Researcher: The target is a bacterial methylated-DNA--protein-cysteine methyltransferase.

Target sequence: MFNQLIHTPIGWLNIKASDKGVVAIEFNADQAASQKMNTVTQQCFEQLSEYFTGVRKVFSVSLDMQGTDFQQQVWRALEQVEFGQTCSYTDIAVGVSSPKAVRAVGAANGRNPVPIIVPCHRVIGRSGKLTGYAGGIDTKAWLLTHEGTNFLSK

Starting minibinder sequence: MDYANFTDEEYVEEFIYLYRELTGEEPTEEEIDEFREAVEELRALGLLKDPAFLYETLRDIVLFIYDELR

In silico complex, binder last:
């Protein structure tokens, strides 16, 4: 397992990668942690840096996410939600051909191991209010504001 | 704990336990009803058969319901 730390407007993140792709992005990373970088962590570092400066809207780094078939389906559906757009949990449920499975989709969305790049922050509740996010509601609000999207604050 | 063999009421009892553990609060009747719907979603998807998946997923559903309704 390889890792690389990045300092961003939303705090320190830890990029975790295998030789095949990005495995995880962890919020609130310890800035003093050791690093063991590879080509994947370096590419991810560059792309995240470009995203946070506002020049990158689409990521091309390879992913190596672990999860059940259902989780993988949800995360692939999330990848289709473009920069500057939002969708509902119901939209994702329809997108995975399970239109009634809103709560199961919500659970899978929250378990996303590679936030930002797999854009779970772009899924909002049907009221338009921000709901749970692995990095906290303030982080979700920051990302959506950065992308120029509208949402209702709590 | 073998969630795959739980009755609907045993799932509700586990929801209440997990809700208290994760939030420190008591679930409302509305939140319990939301959880019953989540169990039906998992049943329809065939996902009630995998105990390891359920262990993580029930906790995620508690947090989803809490975040949506609170």
């Amino acid at each position: 397992m390889f890792n690389q730390l990045i300092h961003t407007p939303i705090g320190w993140l830890n990029i975790k990668a295998s030789d095949k792709g990005v495995v995880a992005i962890e919020f609130n990373a310890d800035q003093a942690a050791s690093q063991k970088m590879n080509t994947v962590t370096q590419q991810c570092f560059e792309q995240l840096s470009e995203y946070f400066t506002g020049v990158r809207k689409v990521f091309s780094v390879s992913l190596d996410m672990q999860g059940t078939d259902f989780q993988q389906q949800v995360w692939r559906a999330l990848e289709q939600v473009e920069f500057g757009q939002t969708c509902s949990y119901t939209d994702i449920a329809v997108g995975v051909s399970s239109p009634k499975a809103v709560r199961a989709v919500g659970a899978a969305n929250g378990r996303n191991p590679v936030p930002i790049i797999v854009p779970c922050h772009r899924v909002i509740g049907r009221s338009g209010k921000l709901t749970g996010y692995a990095g906290g509601i303030d982080t979700k609000a920051w990302l959506l504001t950065h992308e120029g999207t509208n949402f209702l604050s709590k | 704990m073998d969630y795959a063999n739980f009755t609907d009421e045993e799932y509700v009892e586990e929801f209440i336990y997990l809700y208290r553990e994760l939030t420190g609060e008591e679930p409302t009747e509305e939140e319990i009803d939301e959880f019953r719907e989540a169990v039906e979603e998992l049943r329809a998807l065939g996902l009630l058969k995998d105990p390891a998946f359920l262990y993580e997923t029930l906790r995620d559903i508690v947090l989803f319901i809490y975040d949506e309704l609170r």

Modeller: All structures and binding effects here are predictions from computer-built interfaces, not measurements.

Researcher: What happens with E34A, E41R and E68F in the binder?

Modeller: This variant is far less likely to bind, by the model, and has no reliable placement. In the starting design, which remains the reference, binder E34 and E41 form salt bridges with target R103. E41 also hydrogen-bonds to the target backbone at V102 through A104, and binder E68 to target T131. Arginine at 41 would face another positive charge, but the three effects cannot be separated.

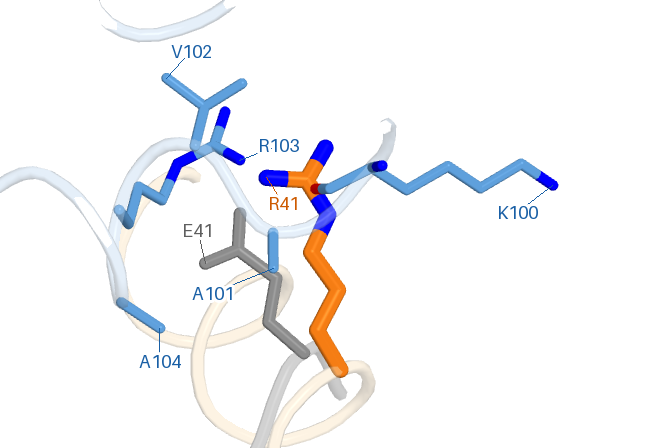
Binder E41R, overlaid on the earlier pose beside target K100 through A104, with the old side chain gray, the new one orange and target residues blue. Throughout, dashed lines are the polar contacts of just the one model drawn; some don't hold up in repeat predictions, and the text doesn't count them.

Researcher: And F64E with D67E?

Modeller: They are predicted to impair binding severely, leaving no convincing pose. Binder F64, on helix 3, lies against target Y89, R103 and G106, while binder D67 hydrogen-bonds to the backbone of target G132. Replacing a packed aromatic ring with a charge is plausibly costly, though the longer acid at 67 may contribute.

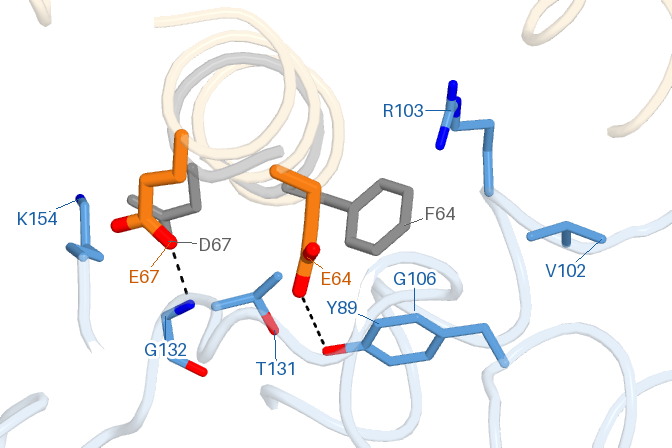
Binder F64E and D67E with target Y89, R103, G106, G132 and their neighbours.

Researcher: How about L45M and D67Y?

Modeller: That is expected to be a much weaker binder. Binder M45 keeps leucine's contact with target F70 and adds target A101. Binder Y67 rests on target T131 but gives up the hydrogen bonds to target G132 and K154. Tyrosine may be too bulky for this loop, although it is not tested alone.

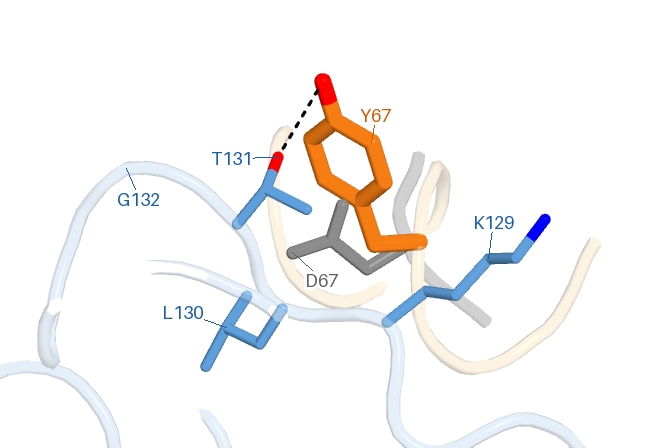
Binder D67Y beside target K129 through G132.

Researcher: What does E37L do?

Modeller: It is predicted to improve binding, and becomes the reference. Both side chains at this helix 2 position lie against target R103. The glutamate makes no salt bridge there, so leucine may cover the arginine's hydrocarbon stem at little cost.

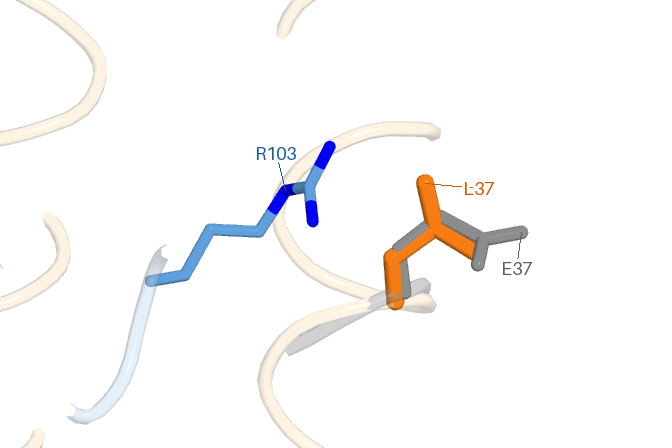
Binder E37L next to target R103.

Researcher: What about E34I?

Modeller: Binding becomes far less likely, by the model, and the pose is uncertain. Isoleucine cannot make binder E34's salt bridge with target R103. As a lone substitution, it suggests that this charge pair helps anchor helix 2.

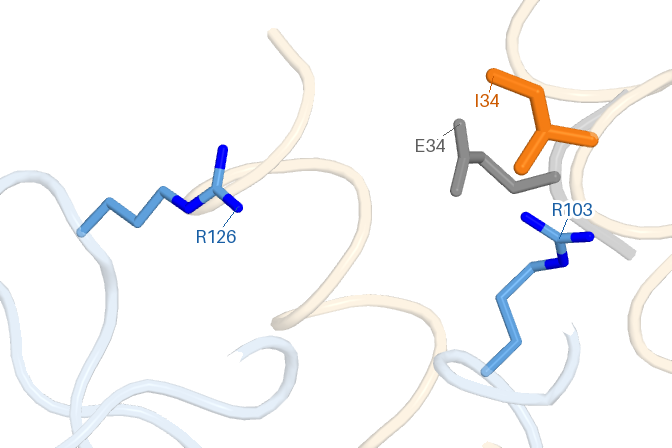
Binder E34I with target R103 and R126.

Researcher: And L37V?

Modeller: The variant is expected to be a weaker binder, so leucine stays. Valine still touches target R103, but it is shorter and branches near the backbone, which may give poorer coverage and a less stable helix.

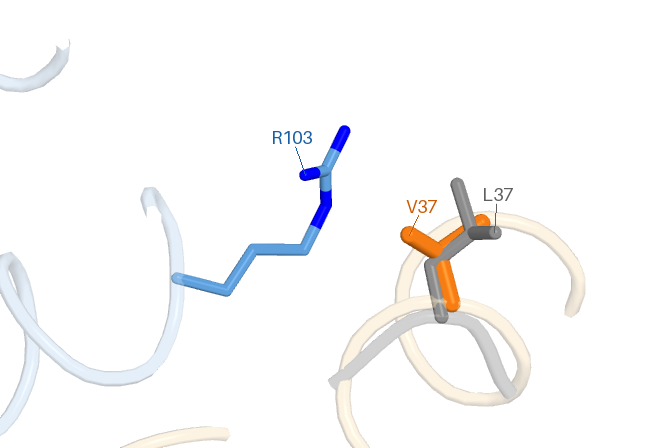
Binder L37V next to target R103.

Researcher: How do D50N and D67N fare?

Modeller: Together they are predicted to improve binding, and both enter the reference. Binder position 50 lies in a loop with no consistent target contact. Binder N67 still sits on target G132, but lacks the aspartate's hydrogen bonds and its contact with target T131. The contacts do not explain the gain, and either removed charge could matter.

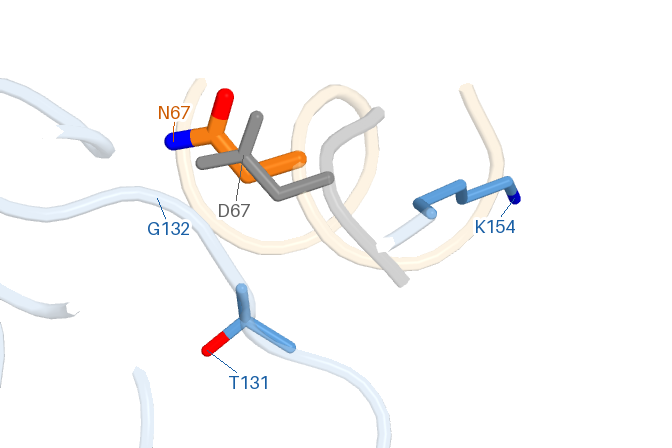
Binder D67N with target T131, G132 and K154.

Researcher: What about L37K?

Modeller: Predicted binding is essentially unchanged, and the reference keeps leucine. Lysine lies along target R103 despite their like charges. Its long hydrocarbon stem may stand in for leucine, suggesting that reach matters more here than a nonpolar tip.

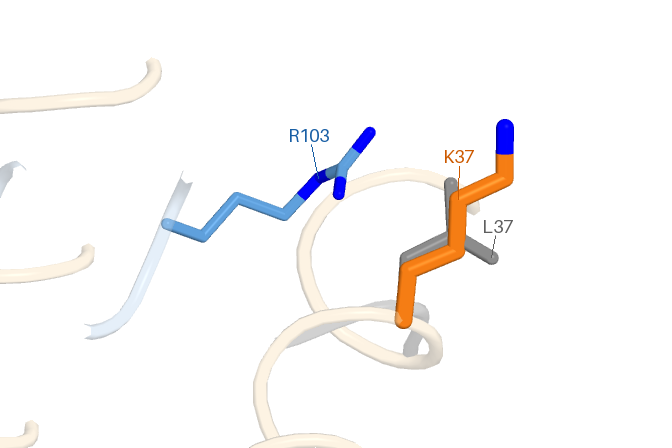
Binder L37K next to target R103.

Researcher: Take L42M, L47F and E56N together.

Modeller: The model makes this variant less likely to bind. Binder position 42 loses a glancing contact with target A104, binder F47 meets target F70 as leucine does, and the shorter binder N56 only grazes target R111. Binder I61 and I65 gain contact with target R103. Reduced packing on R111 may contribute to the decline, but no substitution is isolated.

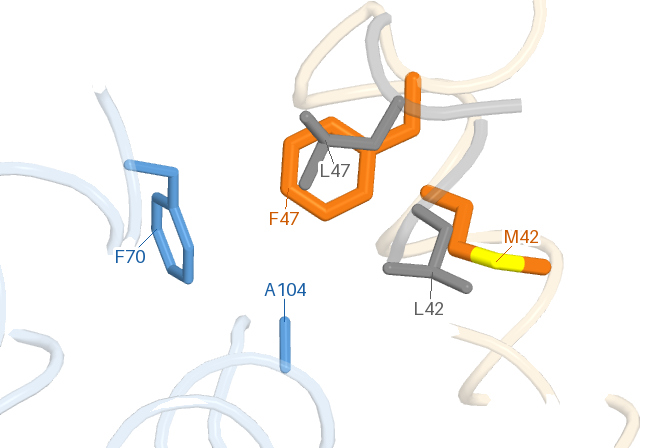
Binder L47F and L42M with target F70 and A104.

Researcher: What does E68F do alone?

Modeller: It is predicted to impair binding. The ring touches target Y89 and T131, just as the glutamate does in the reference, but binder E56 loses contact with target R111. The larger side chain may nudge helix 3 out of position.

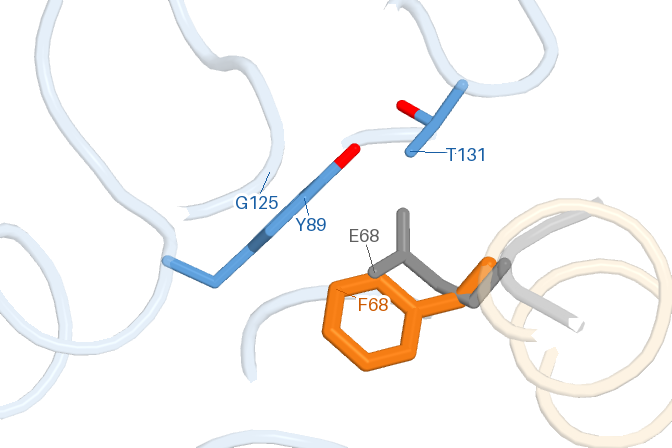
Binder E68F with target Y89, G125 and T131.

Researcher: And A38D with N67S?

Modeller: A much weaker binder is expected, with no dependable pose. Binder A38 sits against target R103, and binder N67 against target G132. Aspartate might complement the arginine's charge, but may not fit where alanine does. Serine's shorter reach could also be responsible.

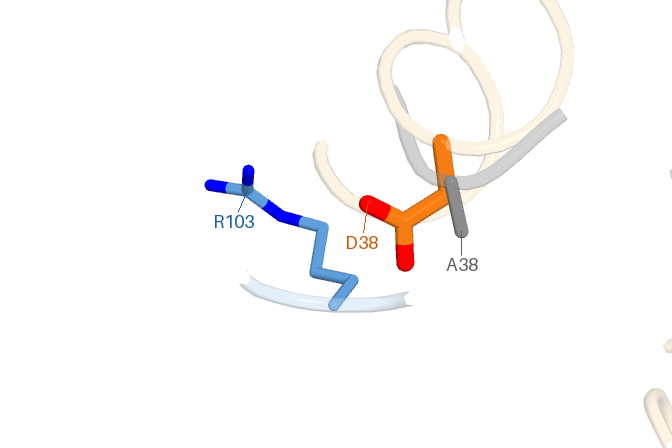
Binder A38D, overlaid on the earlier pose beside target R103.

Researcher: How about L37E and E56Q?

Modeller: Predicted binding stays about level, so neither is kept. Binder E37 still contacts target R103, and binder Q56 preserves the packing on target R111. Since leucine earlier outperforms glutamate at 37, glutamine may be offsetting a loss, though that is only an inference.

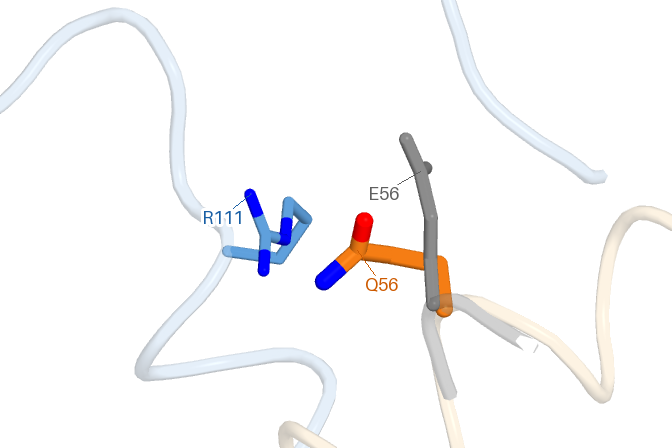
Binder E56Q next to target R111.

Researcher: What happens with L45Y and E68V?

Modeller: They are predicted to impair binding sharply, and no trustworthy pose emerges. In the reference, binder L45 meets target F70, and binder E68 meets target Y89 and T131. Tyrosine could crowd the first site, or valine fall short of the second.

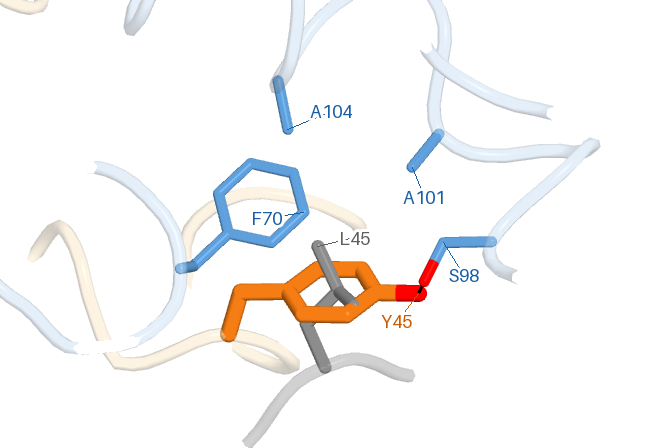
Binder L45Y with target F70, S98, A101 and A104.

Researcher: And F53H with E56Q?

Modeller: This variant is more likely to bind, by the model, and becomes the reference. Binder H53 keeps the contact with target T68, and binder Q56 that with target R111. Elsewhere, binder L45, I61 and F64 gain contacts with target A101, R103 and V102, respectively. A smaller, more polar ring may suit the threonine and let the helices settle closer, but the credit belongs to the pair.

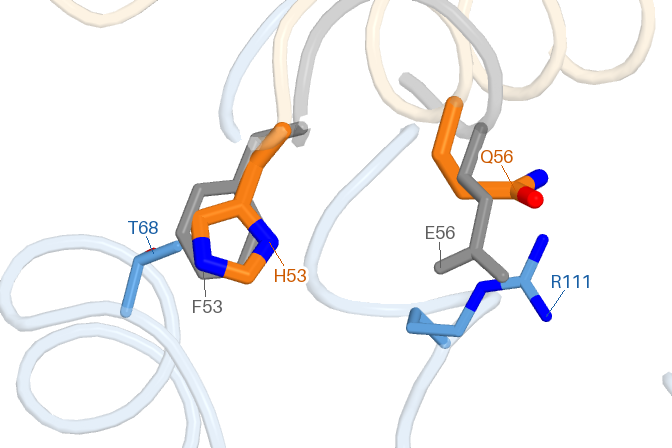
Binder F53H and E56Q with target T68 and R111.

Researcher: What about L47F and D60K?

Modeller: The result is expected to be a far weaker binder, without a settled pose. Binder L47 contacts target F70, while binder D60 lies on target A107 and forms a salt bridge with target R111. Lysine would turn that attraction into repulsion. It is the likelier cause, since an earlier variant containing F47 retains a pose.

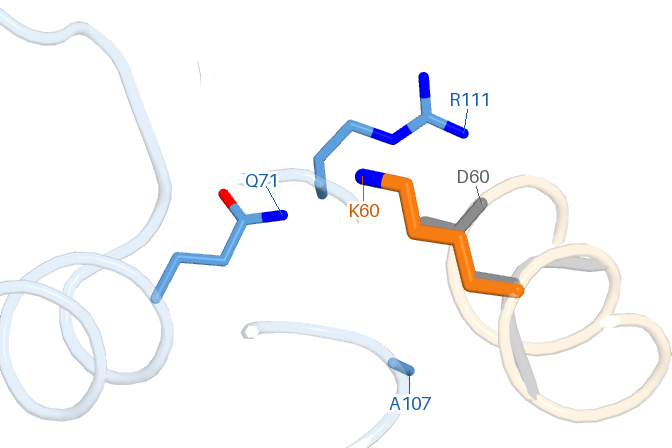
Binder D60K, overlaid on the earlier pose with target Q71, A107 and R111.

Researcher: How do F15L, Y17R and T57I fare?

Modeller: The trio is predicted to improve binding and joins the reference. Binder positions 15 and 17, on helix 1, make no lasting target contact, and position 57 loses its faint touch on target A107. Binder D60 gains packing on target R111 and binder I61 on target A107, while binder F64 leaves target V102. The benefit is presumably indirect, perhaps through how the helices fit together.

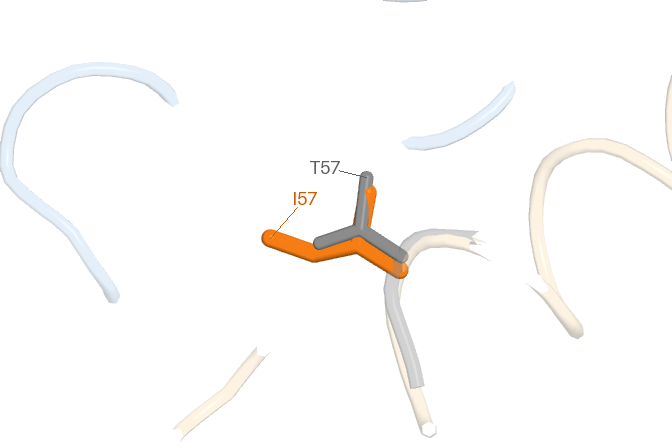
Binder T57I, with no target residue close enough to be drawn.

Researcher: And L37Q with E41F?

Modeller: By the model, that variant is much less likely to bind and has no clear placement. Binder position 37, which lies on target R103, tolerates other long polar residues, so suspicion falls on 41. Phenylalanine can make neither the salt bridge with target R103 nor the hydrogen bonds to the target backbone at R103 and A104.

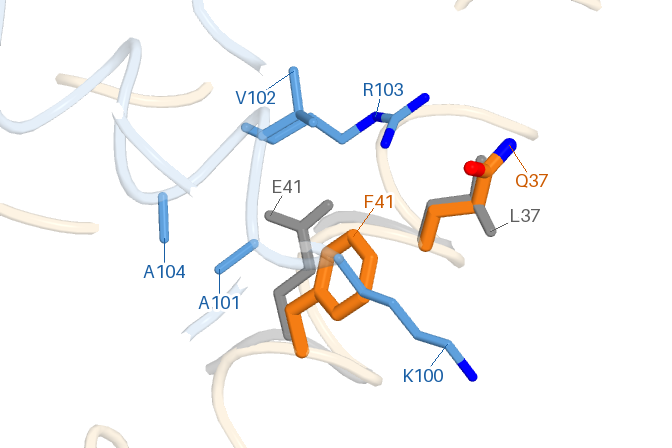
Binder E41F and L37Q, overlaid on the earlier pose beside target K100 through A104.

Researcher: What does D2N do?

Modeller: It makes no appreciable difference to predicted binding and is not kept. Neither side chain, in the binder's N-terminal loop, makes a steady contact with the target.

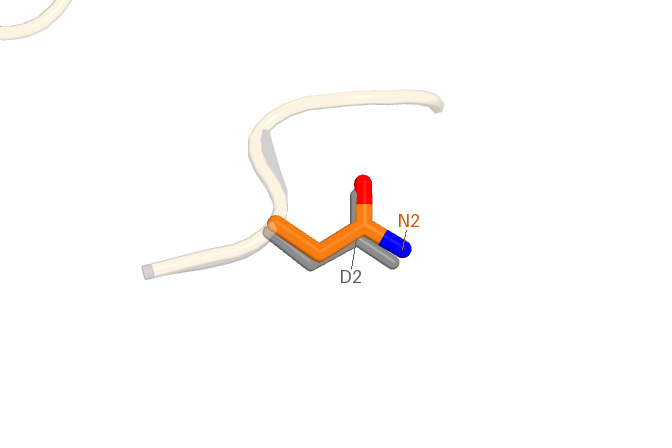
Binder D2N, with no target residue near enough to be drawn.

Researcher: Which design comes out best overall?

Modeller: The one carrying F15L, Y17R, E37L, D50N, F53H, E56Q, T57I and D67N. It is expected to be a much stronger binder than the start, with a confidently modelled interface.

Its sequence: MDYANFTDEEYVEELIRLYRELTGEEPTEEEIDEFRLAVEELRALGLLKNPAHLYQILRDIVLFIYNELR

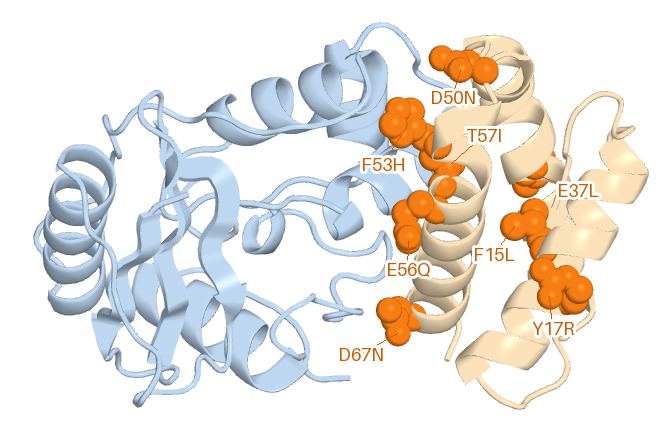
The whole final complex, with the target pale blue, the binder pale orange and side chains that differ from the start as orange spheres.

Researcher: What does this target want from a binder?

Modeller: The predictions favor acids facing its arginines: binder E34 and E41 for target R103, and binder D60 for target R111. E41 also hydrogen-bonds to the target backbone. Around R103, they favor packing from a small residue at binder 38, leucine or lysine at 37, I61 and the aromatic F64.

At the edges, the favored design has binder L45 and L47 on target F70, and polar residues elsewhere: binder H53 on target T68, Q56 on target R111, N67 on target G132 and E68 on target T131.

The predictions argue against removing or reversing the three anchoring charges, valine at binder 37 and phenylalanine at 68. Charge at binder 38 or 64 and tyrosine at 45 or 67 also look unfavorable, though that evidence comes only from combined substitutions.